# Mutating a minibinder against a PadR family regulator

The target was a PadR family transcriptional regulator from a Gemmatimonadota bacterium.

Target sequence: MADAYHIGEFEQLVLLASLRLEETAYGIEIRRVLQEEGQRSVSRGALYKTLDRLCDKHMLEWEVSDSTPERGGLPRRRFRVTPDGVTALRRSKQTLARLWDGLEEVLG

Starting binder: SSFEKFKKLLEGFAEALKEELGITAKIELDEEKESGTIFLERDGDVKARLTFPAKKAEIVDRLIDFVVDSPGLVTEEALVNYYKEIAGE

Every structure and binding effect here came from computational prediction, not laboratory measurement.

## Candidate 1: V68->F

V68->F likely disfavored complex formation relative to the starting binder, the first working design. On the binder's second helix, V68 only grazed target L74. The mutant could not be placed confidently on the target, perhaps because the site had no room for an aromatic ring. Valine stayed.

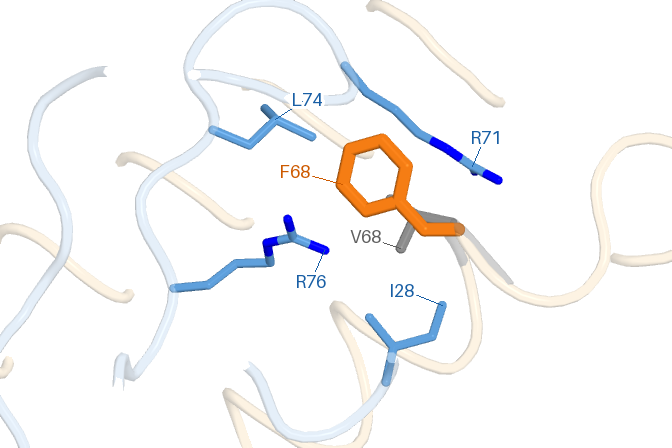
V68->F overlaid on the earlier pose near target I28, L74 and R76, with the old side chain gray, the new one orange and target residues blue. Here and below, any dashes link polar atoms that lie close in one sampled model; the text follows the consensus of the predictions, so the two can differ.

## Candidate 2: D65->K

Carrying D65->K, the binder was predicted to bind less well than the working design. D65, also on the second helix, had rested against target Y48 and hydrogen-bonded to it. Lysine reversed the charge and could not accept a hydrogen bond, which may explain why no reliable complex emerged. The mutation was dropped.

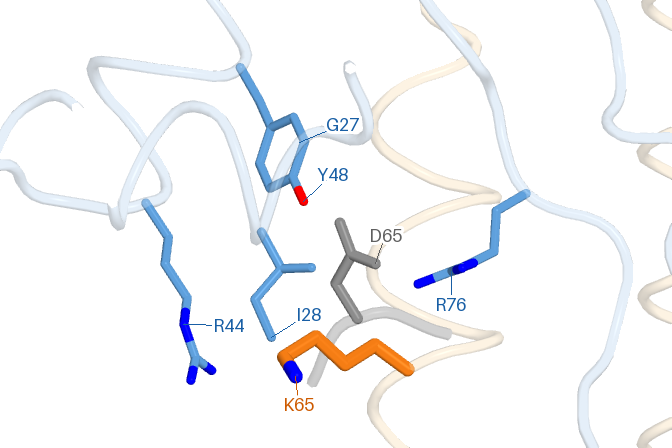
D65->K beside target R44, Y48 and R76.

## Candidate 3: D65->H

Compared with the working design, the binder carrying D65->H showed a predicted loss of affinity. Its placement was again uncertain. Histidine can form hydrogen bonds, so the site beside target Y48 seemed to need something more, possibly aspartate's charge or compact shape. D65 remained.

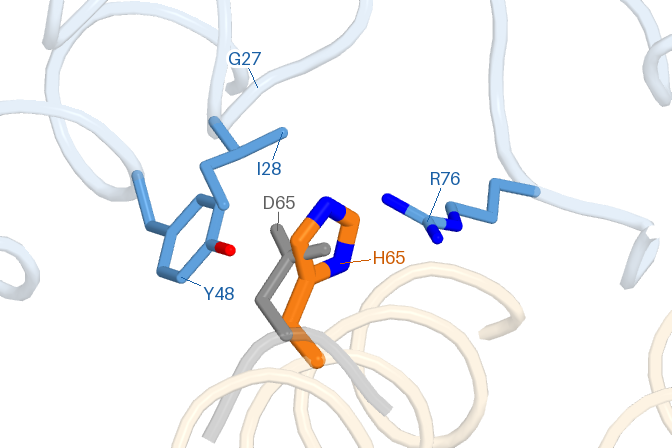
D65->H beside target I28, Y48 and R76.

## Candidate 4: R62->V

R62->V likely hindered complex formation and was discarded. Binder R62 had reached from the second helix to lie against target Y48. A short, branched valine probably could not span that gap, and it also suits helices less well. No dependable binding arrangement was found.

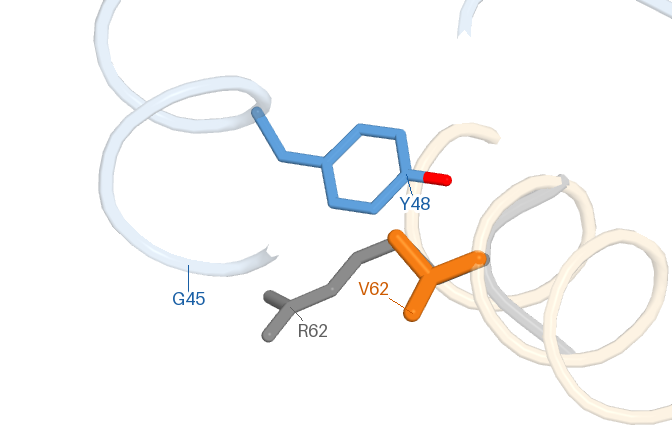
R62->V overlaid on the earlier pose, with target G45 and Y48.

## Candidate 5: L9->T and I64->L

With L9->T and I64->L, the binder's predicted binding fell below the working design's. On the first helix, L9 had nestled against target W62, P75 and R77, while I64 on the second only brushed target P75.

The mutant had no convincing placement. Trading leucine for a smaller, polar threonine was a plausible cause, but neither mutation was tried alone. Both were dropped.

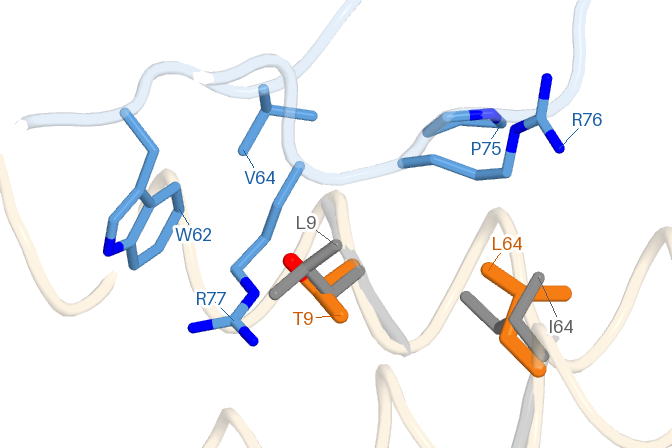
L9->T and I64->L overlaid on the earlier pose, with target W62, P75 and R77.

## Candidate 6: E20->K

Against the working design, the binder carrying E20->K showed a predicted gain in affinity. E20, on the first helix, had made no consistent contact, whereas lysine leaned on target L74. Its long hydrocarbon stem may have offered that loop leucine a better surface than glutamate could. K20 joined the working design.

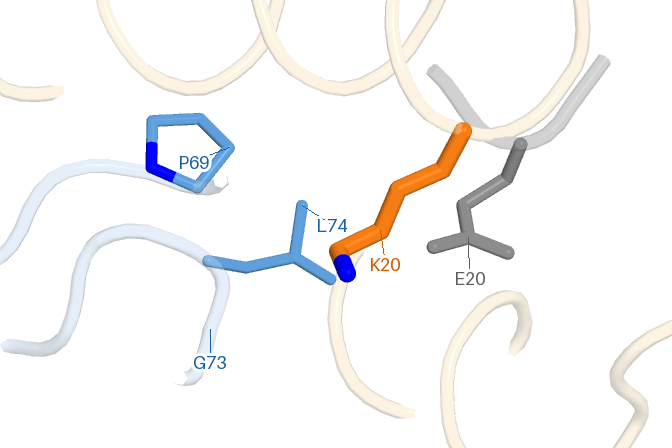
E20->K near target P69, G73 and L74, with the old binder overlaid on the new pose.

## Candidate 7: E58->Q and D69->E

Together, E58->Q and D69->E likely favored complex formation. Both sat on the second helix. E58 had placed a negative charge against target D52, while neutral glutamine kept that contact and added target Y48, presumably without the repulsion. The longer E69 preserved its predecessor's salt bridge to target R44 and also reached target I28.

Either mutation could have supplied the gain, and both were carried forward.

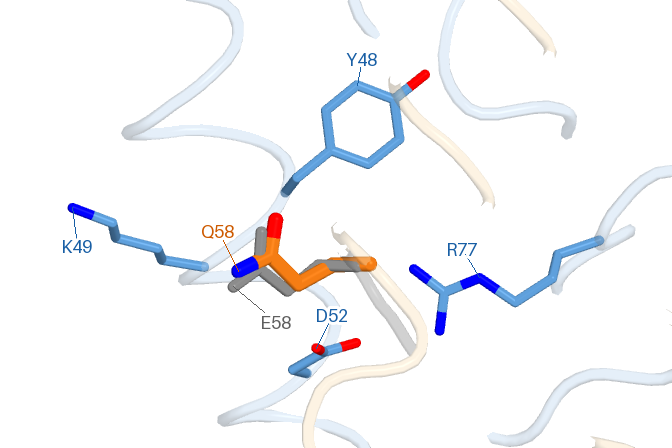
E58->Q among target Y48, K49, D52 and R77.

## Candidate 8: A16->L

Carrying A16->L, the binder was greatly improved in predicted binding and became the working design. On the first helix, alanine had touched target L74, whereas leucine settled against target P75, a natural partner for a larger nonpolar side chain.

Contacts shifted elsewhere too. Binder A57 and Q58 gained backbone hydrogen bonds to target D52, and Q58 met target K49. Binder L9, K20 and E69 lost contact with target R76, L74 and I28, respectively. The benefit may therefore have come partly from reseating the whole binder.

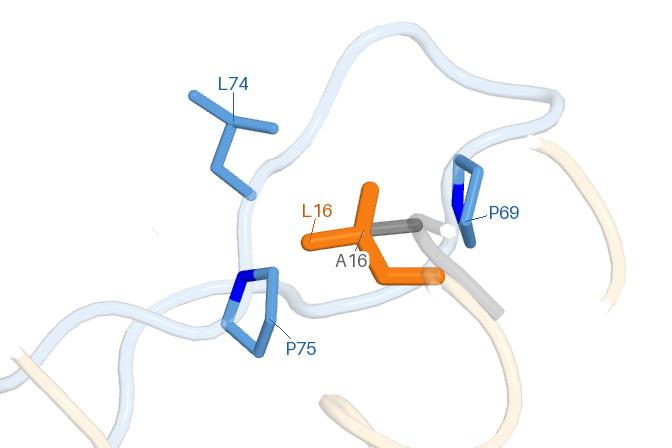
A16->L beside target P69, L74 and P75.

## Candidate 9: K5->F

Relative to the working design, the binder carrying K5->F showed a large predicted loss of affinity. K5, on the first helix, had lain against target W62 and hydrogen-bonded to its backbone. Phenylalanine's side chain could not donate that bond, a possible reason the complex could no longer be modelled with confidence. Lysine stayed.

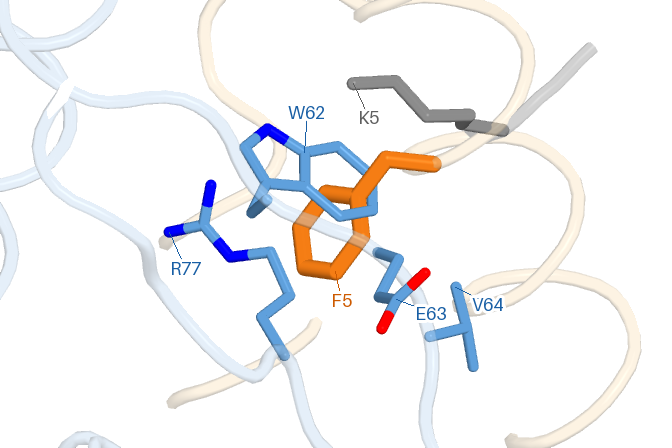
K5->F overlaid on the earlier pose, with target W62, E63 and V64.

## Candidate 10: E15->R

E15->R likely left complex formation about the same. The first-helix glutamate had only skimmed target P69, and arginine found no lasting partner, although binder L9 picked up target V64. This position seemed too peripheral for its charge to matter, and the mutation was not kept.

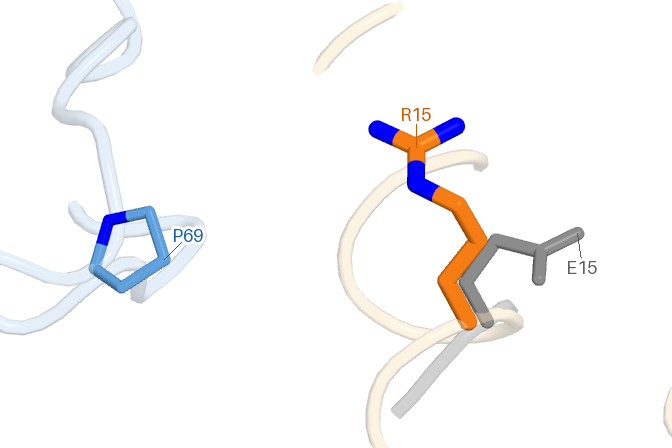
E15->R near target P69.

## Candidate 11: F6->Y

With F6->Y, the binder was essentially unchanged from the working design in predicted binding. Either ring on the first helix made only glancing contact with target W62, so the added hydroxyl apparently had little to do. F6 was retained.

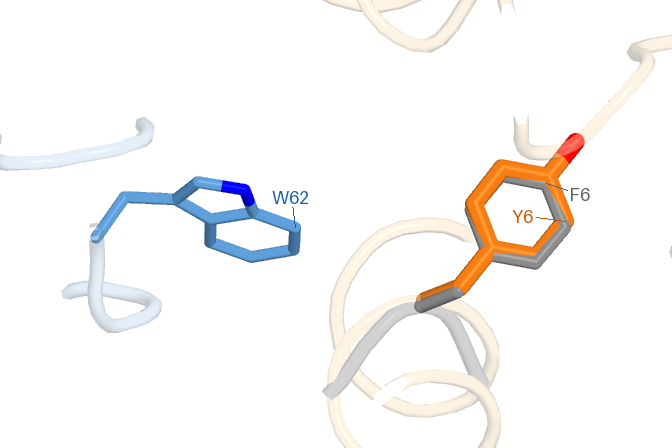
F6->Y near target W62.

## Candidate 12: D65->Q

Compared with the working design, the binder carrying D65->Q showed lower computed affinity. By now, D65 formed salt bridges with target R44 and R76 in addition to its packing and hydrogen bond with target Y48. Glutamine lost all of these and merely brushed target I28, while binder L16 slipped off target P75. Negative charge appeared important here, and aspartate stayed.

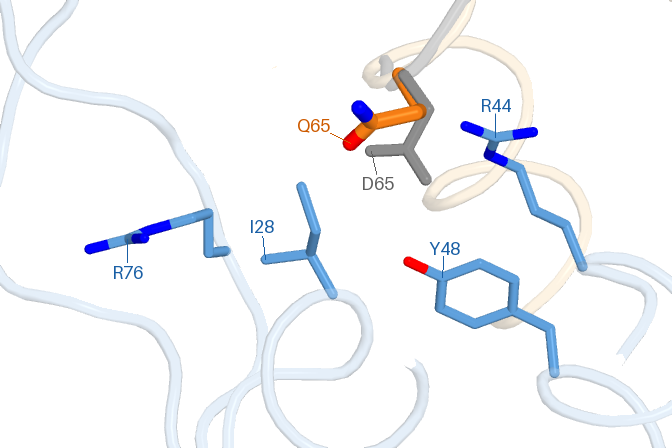
D65->Q among target I28, R44, Y48 and R76.

## Candidate 13: E19->K

E19->K likely made little difference to complex formation. On the first helix, E19 had scarcely reached target P69. Lysine pressed against that proline and hydrogen-bonded to its backbone, and binder E15 gained contact with it too. The contacts did not explain the lack of benefit, and the working design kept E19.

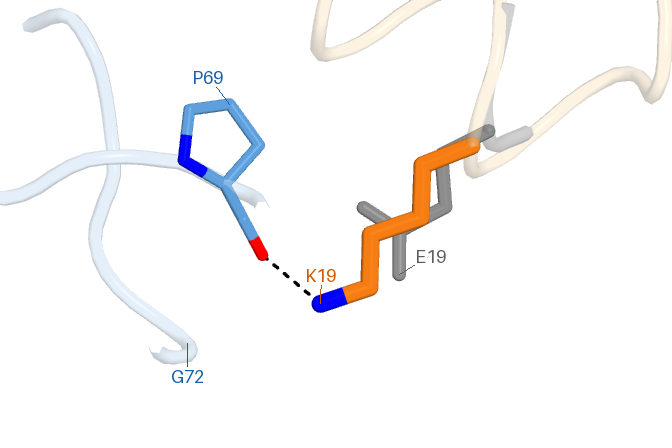
E19->K beside target P69 and G72.

## Candidate 14: L16->M and D65->N

Carrying L16->M and D65->N, the binder was expected to bind more weakly than the working design. Methionine preserved leucine's contact with target P75. Asparagine kept the hydrogen bond to target Y48 but lost the packing against it and the salt bridges. Binder A57 and Q58 also lost their backbone bonds to target D52, and Q58 left target K49, though E69 regained target I28.

The missing charge was a reasonable suspect, but methionine's share could not be separated. Neither mutation was kept.

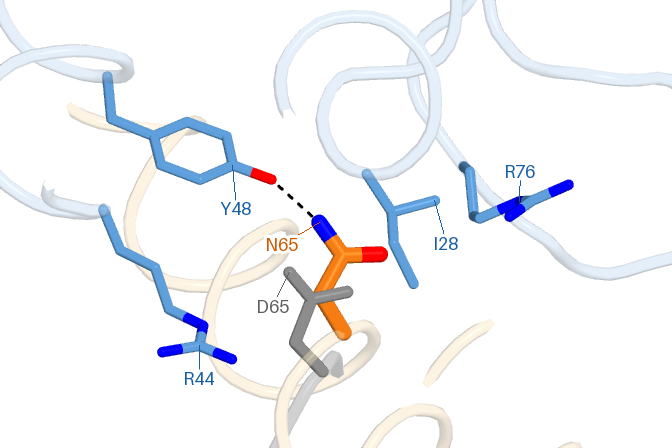
D65->N among target I28, R44, Y48 and R76.

## Candidate 15: A57->S

Against the working design, the binder carrying A57->S showed a steep drop in predicted affinity. A57, on the second helix, had tucked against target R77 and made a backbone hydrogen bond to target D52. With serine, no trustworthy complex emerged, perhaps because even one added hydroxyl was hard to accommodate so close to the target. Alanine remained.

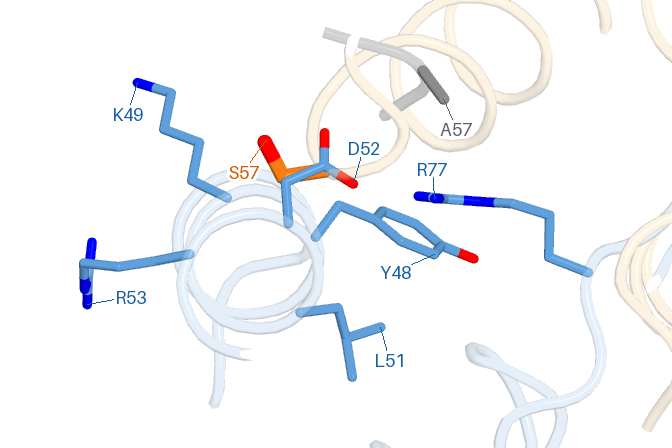
A57->S overlaid on the earlier pose, with target Y48, D52 and R77.

## Candidate 16: K5->R and G12->S

K5->R and G12->S together likely disfavored complex formation. Both lay on the first helix. Arginine kept lysine's interactions with target W62 and added target E63, while serine rested on target P75, which glycine had hardly reached. These contacts offered no clear reason for the decline, and both mutations were dropped.

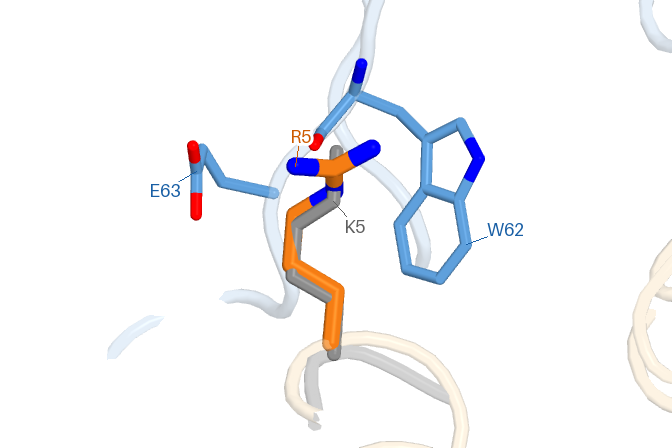
K5->R beside target W62 and E63.

## Candidate 17: K55->M and D65->W

With K55->M and D65->W, the binder was impaired in modelled binding relative to the working design. In a binder loop, M55 stayed at the fringe of target D52 and D56, as lysine had. Tryptophan spread across target I28, Y48, L74 and R76 and still hydrogen-bonded to Y48, but aspartate's salt bridges vanished and binder L16 lost target P75.

Broader packing seemingly did not replace the charge, although K55->M may have contributed. Neither was adopted.

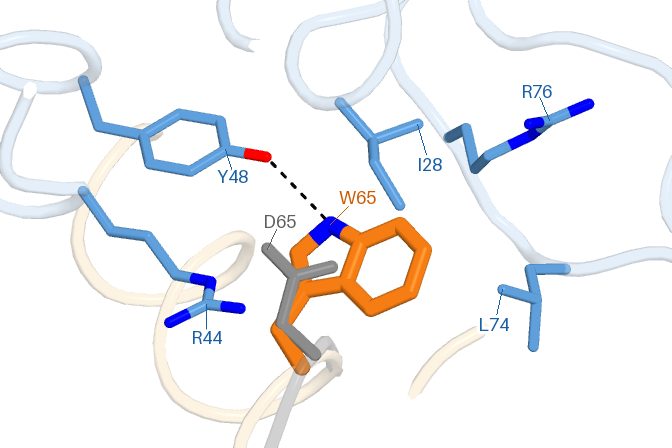
D65->W among target I28, R44, Y48, L74 and R76.

## The final design

The best design combined A16->L, E20->K, E58->Q and D69->E. It had a confidently modelled interface and was predicted to bind far better than the starting binder.

Final binder: SSFEKFKKLLEGFAELLKEKLGITAKIELDEEKESGTIFLERDGDVKARLTFPAKKAQIVDRLIDFVVESPGLVTEEALVNYYKEIAGE

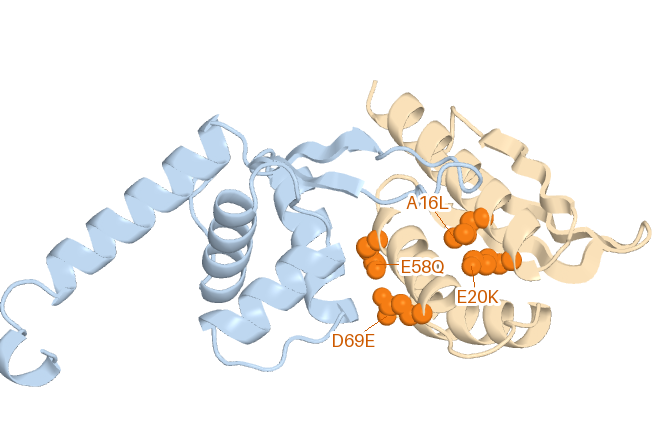
The final complex, with the target pale blue, the binder pale orange and side chains changed from the start as orange spheres.

## What this target wants from a binder

The predictions favored acidic side chains on the second helix facing the target's arginines: binder D61 paired with R77, and D65 and E69 with R44 and R76. Every candidate that replaced D65 fared worse. Near acidic target D52, the favored design had a neutral Q58 and a small, nonpolar A57. Binder Q58, D61, R62 and D65 gathered around target Y48.

On the first helix, the predictions favored a long hydrogen-bond donor, K5, at target W62 and a substantial hydrophobic residue, L16, at target P75. Binder L9, I64 and V68 supplied further nonpolar contacts. K20 helped when introduced, though its contact later disappeared.

The changes to avoid, by these predictions, were removing the charge at binder position 65, placing phenylalanine at 5 or 68, shortening R62 to valine and adding a hydroxyl at 57. The mutations tried at 6, 15 and 19 mattered little, and extra contacts alone did not ensure better predicted binding.